# Side-chain changes in a nanobody against LC3C

The target was microtubule-associated proteins 1A/1B light chain 3C (LC3C), from Pancrustacea.

Target sequence: MKLYEVKAEASRQQEVANIRSKFPNKIPVVVERYAKESTLPVLDKTKFLVPQELTMSQFVTILRNRMQLQSTMSFYLLVNNRSLVSLSRPLSEVYRECRDDDGFLYVTYASQEVFG

Starting nanobody, numbered sequentially along the chain: EVQLVESGGGLVQPGGSLRLSCAASGFNFEYTNMSWVRQAPGKGLEWVAVIFAFAGSTEYVDSVKGRFTISRDNAKKSLYLQMNSLRAEDTAVYYCARTRIEDYYTPESVDVRGQGTLVTVSS

The predicted pose of the binder on its target:
């Protein structure tokens, strides 16, 4: 479930349109904690505006740094709450393939692989 | 302890140039988006520019586009603002800031800033 979905879709679409108009080379991303996650902290902010050339690996590094995670802590990003993507892929490619109809890219973080 | 120390401010004539510097310590600078924000006399805080982590892309407030250039040196943990074609309305205290532009580039997205460096543009 996308936590950000509690807003009306029209409102979310307008928010993305405004962001994209001002920052056309940036990707609007909603980052959500996996619903059953018990180890990783909750982020104080869930929306990210990221450069389109940023790789998934670099994005993971940014998020780990934001959460002050030790290098031994497991951290995974899932796109659309189900799919791992290659860490070498730029967010522009992931966005094009996986963005929601409202215009946000939704990613979920978890401390373990959650393919079940 | 997170520290940000700005330098390079001063008095300059309209049309002149200044280069601001910021020394950062106490956090993983290279993984962190960095910004310049400013406060003109009697005004609120205004976001000026951001440079994204991994020496990536930049964004600027419209009033400074084409005149200001934000840059960073991750090895020296330093942030810079090259200010050209300065105008009187650029007069402000300029702050180096750790920011989350992910919050739509507002002054409220700054989580740490330095003490500031005064830039005065006057003939």
């Amino acid at each position: 479930m996308k936590l950000y979905e509690v807003k009306a879709e029209a409102s979310r679409q307008q928010e993305v349109a405004n962001i994209r108009s001002k920052f056309p080379n940036k990707i609007p991303v909603v980052v959500e904690r996996y619903a059953k996650e018990s180890t990783l902290p909750v982020l104080d902010k869930t929306k990210f505006l990221v450069p389109q050339e940023l790789t998934m690996s670099q994005f993971v590094t940014i998020l780990r740094n934001r959460m002050q995670l030790q290098s031994t802590m497991s951290f995974y990003l899932l796109v659309n709450n189900r799919s791992l993507v290659s860490l070498s892929r730029p967010l522009s490619e992931v966005y094009r393939e996986c963005r929601d109809d409202d215009g946000f890219l939704y990613v979920t973080y978890a401390s373990q692989e959650v393919f079940g | 302890e997170v520290q940000l120390v700005e330098s390079g401010g001063g008095l300059v004539q309209p049309g002149g140039s200044l280069r601001l510097s910021c020394a950062a310590s106490g956090f993983n600078f290279e993984y962190t988006n960095m910004s310049w924000v400013r406060q003109a006399p009697g005004k609120g805080l205004e976001w000026v520019a951001v440079i994204f982590a991994f020496a990536g892309s930049t964004e600027y407030v419209d009033s400074v586009k084409g005149r200001f250039t934000i840059s960073r040196d991750n090895a020296k943990k330093s942030l810079y603002l090259q200010m050209n074609s300065l105008r009187a309305e650029d007069t402000a205290v300029y702050y180096c800031a750790r920011t989350r532009i992910e919050d739509y580039y507002t002054p409220e997205s700054v989580d740490v800033r330095g003490q500031g460096t005064l830039v005065t543009v006057s003939s």

All structures and effects on binding here were computed, and none has been tested by experiment.

## 1. F54Q

The binder's Phe54, in CDR2, rested against target Leu54 and the helical residues Gln58, Thr61 and Ile62. Checked in silico, F54Q looked like a large downgrade from the starting design, which remained the incumbent, or best design so far. The mutant could not be placed reliably on the target. A polar amide was probably a poor substitute for a ring covering leucine and isoleucine.

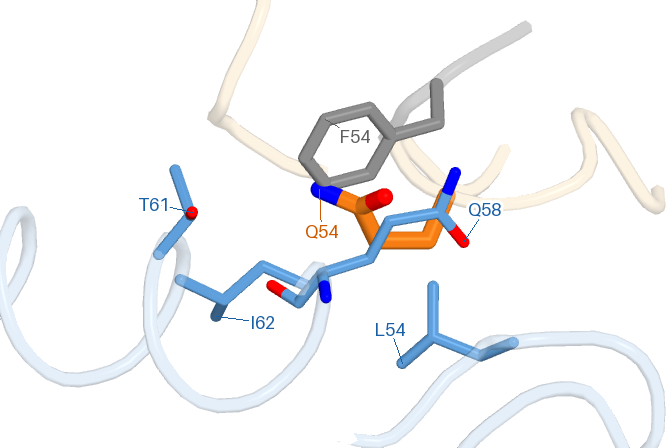
F54Q laid onto the earlier design's pose, with the old side chain gray, the new one orange, and target Leu54, Gln58, Thr61 and Ile62 blue. Here and below, any dashes link polar atoms that lie close in one sampled model; the text goes by what most predictions agree on, which may be fewer bonds.

## 2. F52M and F54Q

This mutant paired F54Q with F52M, replacing a second CDR2 ring, which touched target Lys26 and Pro51. The modelled complex was likely far looser than the incumbent's. No dependable binding geometry emerged. Since F54Q had been damaging alone, the methionine's effect could not be judged.

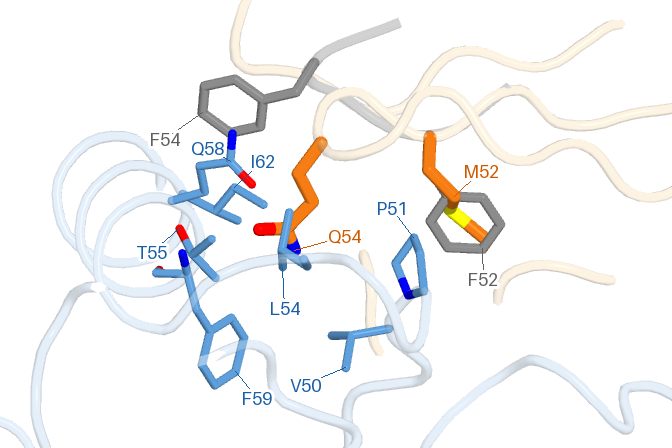
F52M and F54Q superimposed on the earlier pose, near target Pro51, Leu54, Gln58 and Ile62.

## 3. T58Y

The binder's Thr58, in CDR2, only grazed target Lys26. The computed verdict on T58Y was a loss. The mutant's placement was uncertain, and so faint an original contact did not explain the result.

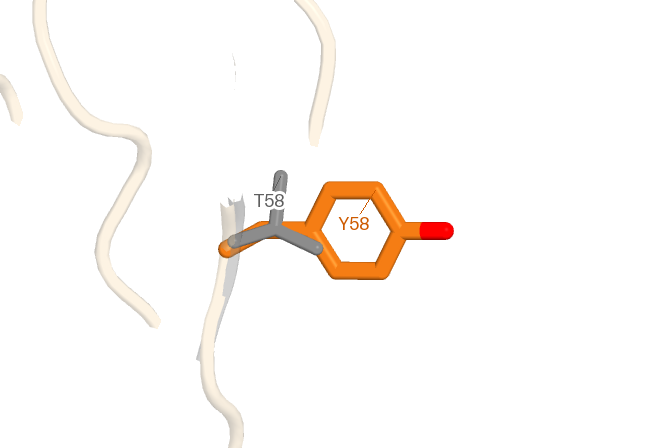
T58Y, with no target residue close enough to be drawn.

## 4. G56S

The binder's Gly56, also in CDR2, had no lasting contact with the target. In silico, G56S looked like an upgrade, and this mutant became the incumbent. The serine settled against target Pro51, suggesting that a small side chain could reach surface that glycine had left uncovered.

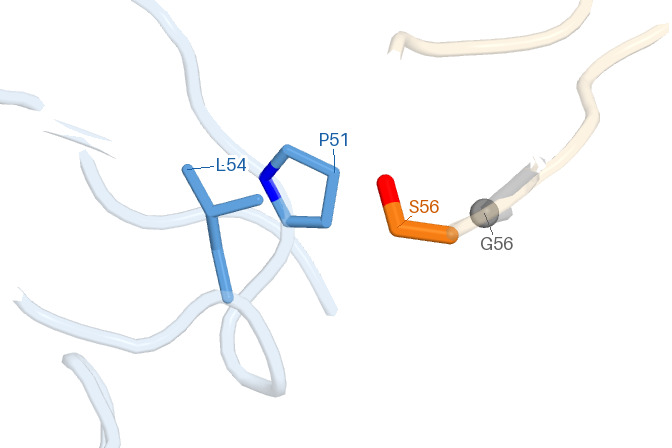
G56S beside target Pro51 and Leu54.

## 5. Y105S

In the incumbent's CDR3, Tyr105 lay against target Phe23 and Leu49. With Y105S, the complex was predicted to be tighter, and the change was carried forward. Serine merely brushed target Lys22 and Phe23, so added contact did not account for the gain. The ring was apparently dispensable even though it touched the target.

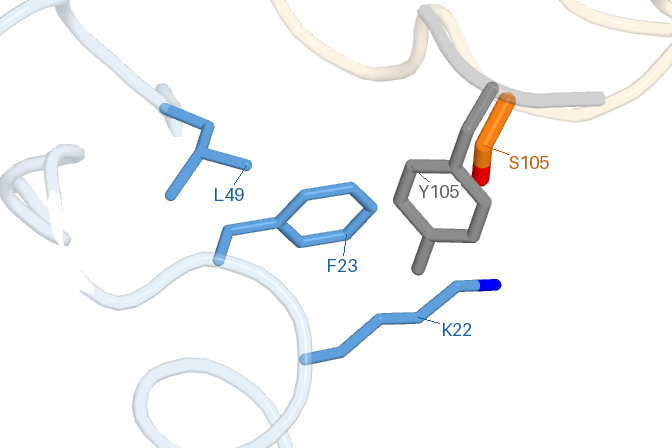
Y105S with target Lys22, Phe23 and Leu49.

## 6. D103M

The binder's Asp103, in CDR3, made only glancing contact with target Lys45. The predicted verdict on D103M was a loss. Methionine found no consistent partner on the target. Giving up a negative charge near a lysine-rich surface, with no hydrophobic contact in return, may have been the cost.

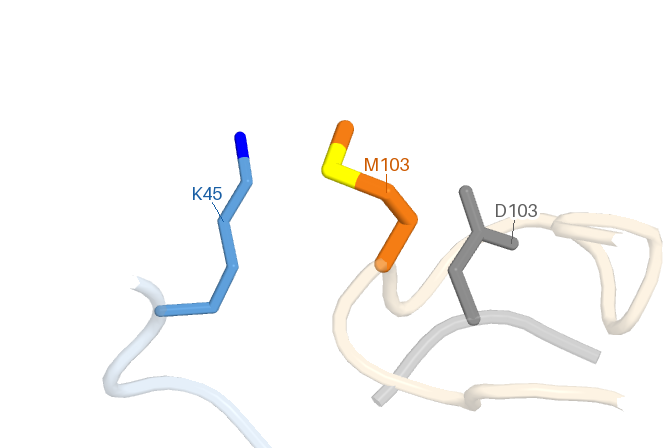
D103M near target Lys45.

## 7. T58Y and E102I

Here T58Y, at the fringe of target Lys26, accompanied E102I in CDR3. The binder's Glu102 touched target Lys45 and Phe48 and formed a salt bridge with Arg66, although it also sat near the target's like-charged Asp44. Checked computationally, the pair looked like a severe downgrade. No trustworthy pose was found. Isoleucine could not have kept the salt bridge, but T58Y was already unfavorable alone, so both may have contributed.

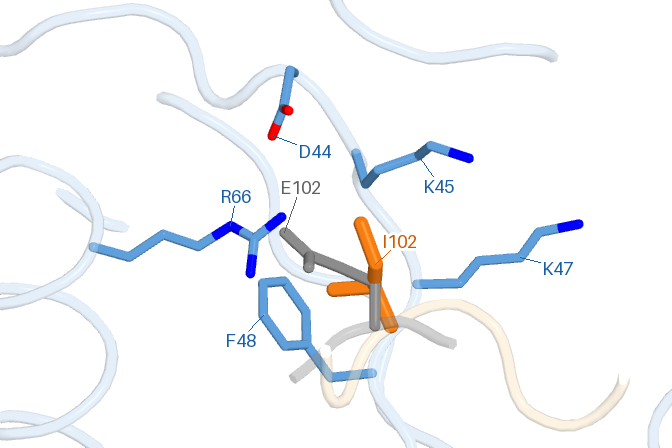
E102I among target Asp44, Lys45, Phe48 and Arg66.

## 8. Y31E, F54Y, R100K and Y104F

These changes spanned all three binder loops. Tyr31 met target Thr61 and Asn65, Phe54 lay along the same helix, Arg100 formed a salt bridge with target Asp44, and Tyr104 touched target Leu49. The mutant complex was predicted to be much looser than the incumbent's. Its geometry was unresolved, and no single change could be blamed, although Y31E was chemically the most drastic.

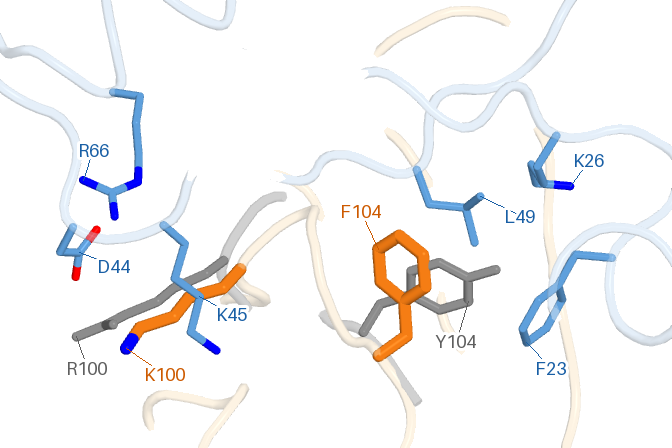
Y104F and R100K laid onto the earlier pose, with target Phe23, Asp44, Leu49 and Arg66.

## 9. S56A, S57G, I101V and E102S

The binder's Ser56 and Ser57 both touched target Pro51, and Ser57 hydrogen-bonded to target Lys26. In CDR3, Ile101 met target Phe48 and Ile62, while Glu102 paired with target Arg66. The computed verdict on these four changes was a heavy loss. The mutant had no convincing placement. Every change removed atoms from a contacting residue, so several small deficits may have added up.

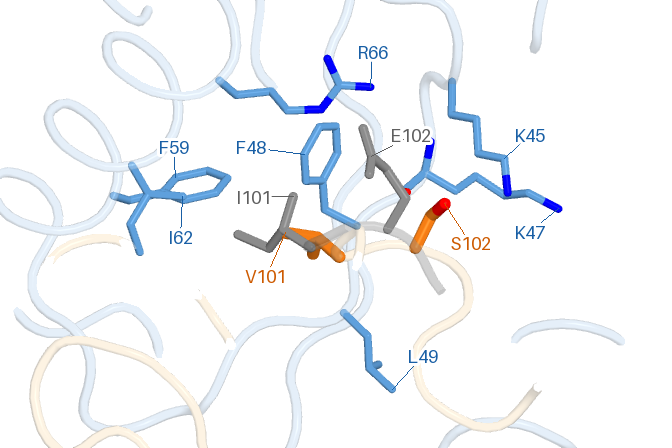
E102S and I101V overlaid on the earlier pose, with target Lys45, Phe48, Ile62 and Arg66.

## 10. F54N, S56W, E102Q and S105W

This mutant replaced the binder's ring against target Ile62, neutralized the partner of target Arg66, and put tryptophans in place of the serines beside target Pro51 and Phe23. In silico, it looked like a major downgrade. Its contacts could not be assigned with confidence. A polar amide at binder position 54 recalled F54Q, though crowding or the lost charge could also have mattered.

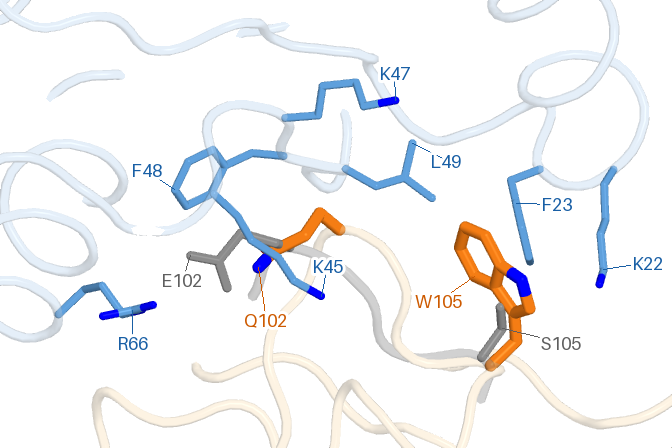
E102Q and S105W laid onto the earlier pose, with target Lys22, Phe23, Phe48 and Arg66.

## 11. F54L and E59D

In CDR2, Phe54 covered target Gln58, Thr61 and Ile62, while Glu59 touched target Phe23 and formed a salt bridge with Lys26. With F54L and E59D, the modelled complex was likely far looser. No reliable arrangement emerged. The changes preserved hydrophobicity and charge, respectively, so altered shape or reach was a plausible cause, but neither was tested alone.

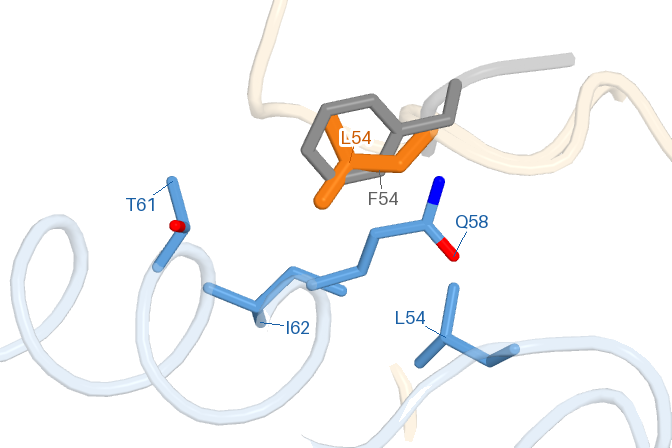
F54L with target Leu54, Gln58, Thr61 and Ile62.

## 12. I101P and E102W

In CDR3, Ile101 lay against target Phe48 and Ile62, and Glu102 sat near both the attracting Arg66 and the repelling Asp44 of the target. The predicted verdict on I101P with E102W was a gain, and this mutant became the incumbent.

The binder's Pro101 touched target Lys45, Phe48 and Arg66, and its backbone hydrogen-bonded to that of target Leu49, in a strand. Trp102 spread across target Glu15, Ile19, Pro28, Lys47, Phe48, Leu49 and Phe104. Further along the loop, Asp103 gained contact with target Ile19 and a salt bridge with Lys22, while the binder's Ser105 settled onto target Phe23.

Burying a large indole between helix and strand probably outweighed the lost glutamate salt bridge, and proline may have stiffened the loop in a suitable shape. Because the changes came together, the credit belonged to the pair.

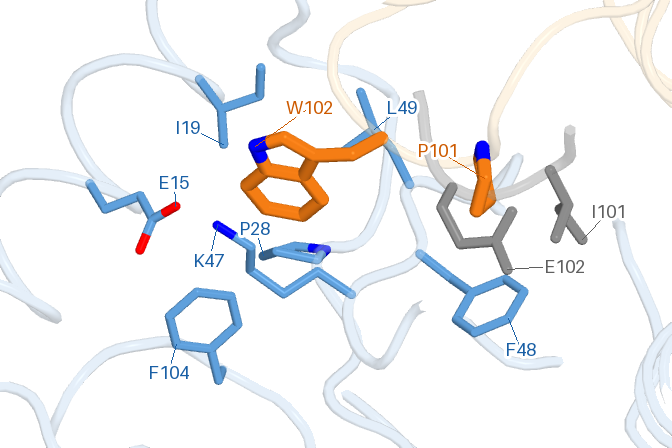
I101P and E102W with target Ile19, Pro28, Lys47, Phe48, Leu49 and Phe104.

## 13. S105Y

The binder's Ser105 now rested on target Phe23. Checked in silico, S105Y looked like a wash, and serine stayed. Tyrosine reached target Ile19 as well as Phe23, the binder's Arg100 met target Lys45, and Trp102 hydrogen-bonded to target Glu15. However, the binder's Asp103 lost its contact with target Ile19 and its salt bridge with Lys22. These effects seemingly cancelled, and again a ring at this position offered no net benefit.

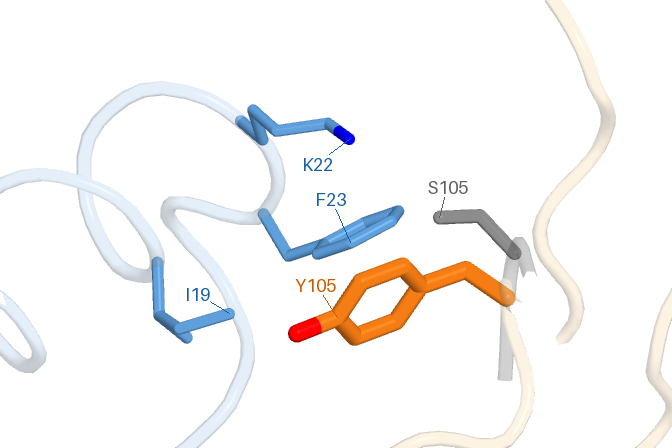
S105Y beside target Ile19, Lys22 and Phe23.

## 14. F52W and S105Y

This mutant combined S105Y, beside target Phe23, with F52W, enlarging the binder's ring against target Lys26 and Pro51. The complex was predicted to be looser than the incumbent's. Trp52 kept those partners and hydrogen-bonded to the backbone of target Leu49. Yet the binder's Asp103 again lost target Ile19 and Lys22, and Pro101 parted from target Lys45. Since S105Y alone was neutral, tryptophan seemed unhelpful in this setting despite its extra hydrogen bond.

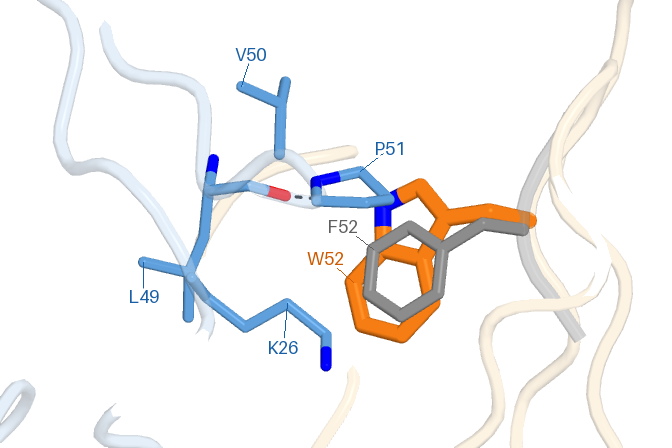
F52W with target Lys26, Leu49, Val50 and Pro51.

## 15. F52M and S56T

The binder's Phe52 leaned on target Lys26 and Pro51, while Ser56 by now only skimmed target Pro51, Glu53 and Leu54. The computed verdict on F52M with S56T was a large loss. The binding mode was left undefined. Flexible methionine may have been a poor stand-in for a flat ring, although threonine's added methyl group could have contributed.

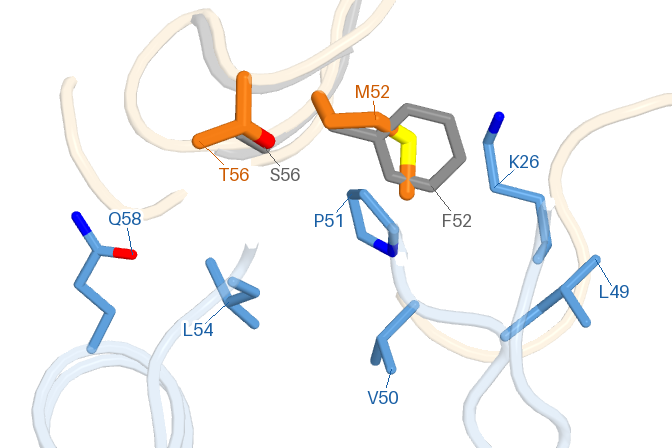
F52M and S56T superimposed on the earlier pose, with target Lys26, Leu49, Pro51 and Leu54.

## 16. F52I

F52I altered only the binder's ring against target Lys26 and Pro51. In silico, it looked like a steep downgrade. The mutant could not be positioned with any certainty. Hydrophobicity alone was apparently insufficient here: an aromatic face can lie flat against a proline ring or a lysine's carbon chain in a way that branched isoleucine cannot.

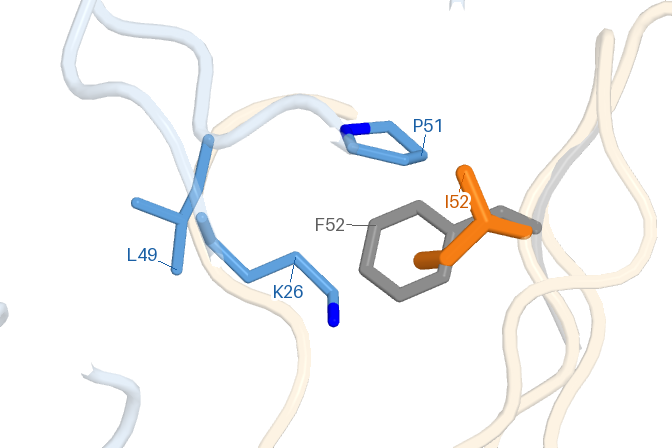
F52I laid onto the earlier pose, with target Lys26, Leu49 and Pro51.

## 17. Y31I, F52W, E59D and Y104P

In the incumbent, Tyr31 touched target Thr61 and Asn65, and Phe52 met target Lys26 and Pro51. Glu59 lay against target Phe23 and paired with Lys26, while Tyr104 covered target Phe23 and Leu49. With all four changes, the modelled complex was likely tighter, and this mutant became the incumbent.

The binder's Ile31 touched target Ile62 and Asn65, and Trp52 spanned target Phe23, Lys26, Leu49 and Pro51. Asp59 preserved the salt bridge, and both it and Pro104 touched target Phe23. Elsewhere, the binder's Asn28 lost its hydrogen bond and contact with target Asn65, and Ala53 left target Ile62.

F52W and E59D had each appeared in a losing combination, so their company evidently mattered. Compact Pro104 may have freed room near target Leu49 for the larger Trp52, but no change was isolated as the cause.

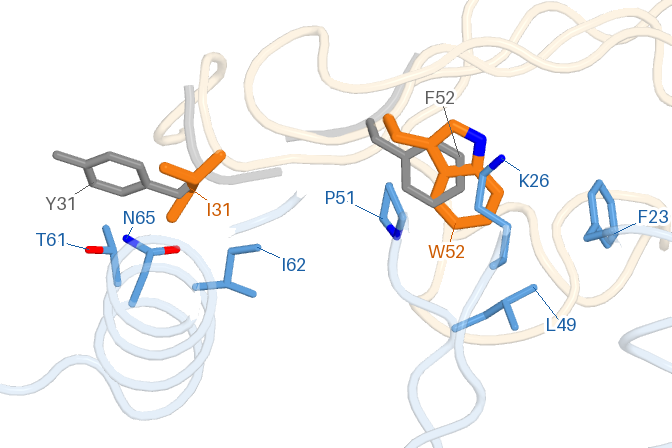
F52W and Y31I with target Phe23, Lys26, Leu49, Pro51, Ile62 and Asn65.

## 18. S57G

The binder's Ser57 hydrogen-bonded to target Lys26 and touched target Pro51. The predicted verdict on S57G was a loss. Glycine maintained neither interaction. The missing side chain was the simplest explanation, perhaps compounded by a more flexible CDR2.

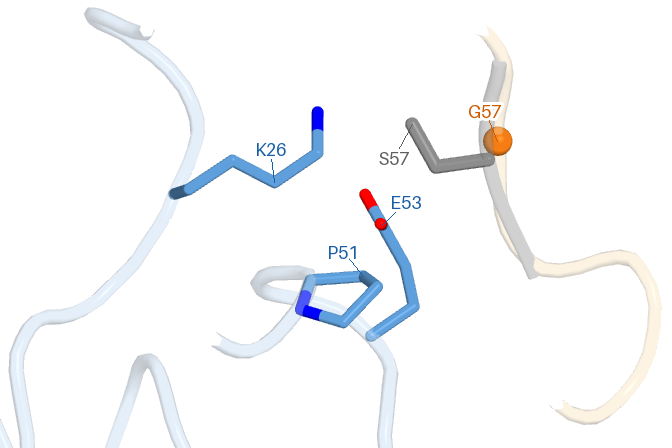
S57G near target Lys26, Pro51 and Glu53.

## 19. P104F

The binder's Pro104, in CDR3, sat against target Phe23. Checked in silico, P104F looked like a large downgrade. Phenylalanine touched target Phe23 and Leu49, as tyrosine once had, but the binder's Trp52 lost its contact with Phe23. The two bulky side chains may have competed for one patch, and removing proline may also have relaxed a useful loop shape.

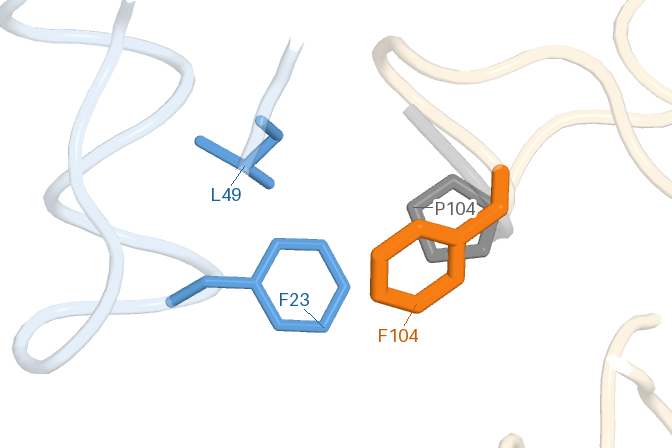
P104F beside target Phe23 and Leu49.

## What this target wants from a binder

Mutant 17 was the best design overall, predicted to be far better than the start. It carried Y31I, F52W, G56S, E59D, I101P, E102W, Y104P and Y105S.

Final sequence: EVQLVESGGGLVQPGGSLRLSCAASGFNFEITNMSWVRQAPGKGLEWVAVIWAFASSTDYVDSVKGRFTISRDNAKKSLYLQMNSLRAEDTAVYYCARTRPWDPSTPESVDVRGQGTLVTVSS

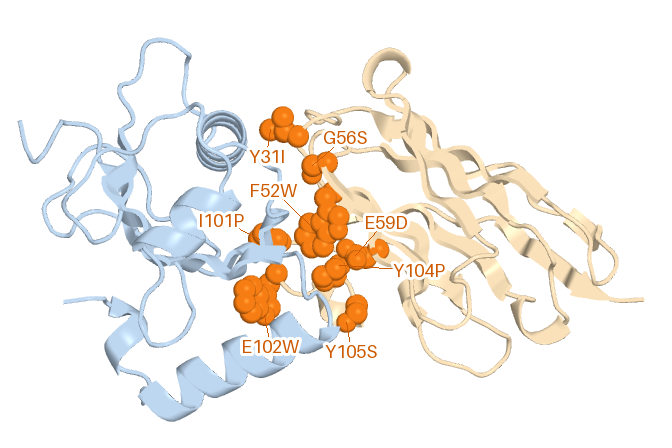
The whole final complex, with the target pale blue, the binder pale orange, and side chains that differ from the start as orange spheres.

In CDR3, the predictions favored Pro101 and Trp102 together, with the proline's backbone bonded to target Leu49 and the indole among target Ile19, Pro28, Phe48, Leu49 and Phe104. They also favored an acidic Asp103 facing target Lys22, followed by compact Pro104 and Ser105 against target Phe23.

In CDR2, they favored an aromatic residue at 52 over target Lys26 and Pro51, with tryptophan succeeding only in the combination that included Pro104. Phe54 suited target Leu54 and the helix bearing Ile62. Serines at binder positions 56 and 57 covered target Pro51, while Ser57 and an acid at 59 engaged target Lys26. Outside these loops, the binder's Ile31 met target Ile62 and Asn65, and framework Trp47 touched target Phe23, though neither contribution was tested separately.

The predictions argued against non-aromatic residues at binder positions 52 and 54, glycine at 56 or 57, tyrosine at 58, methionine at 103, and phenylalanine at 104 alongside Trp52.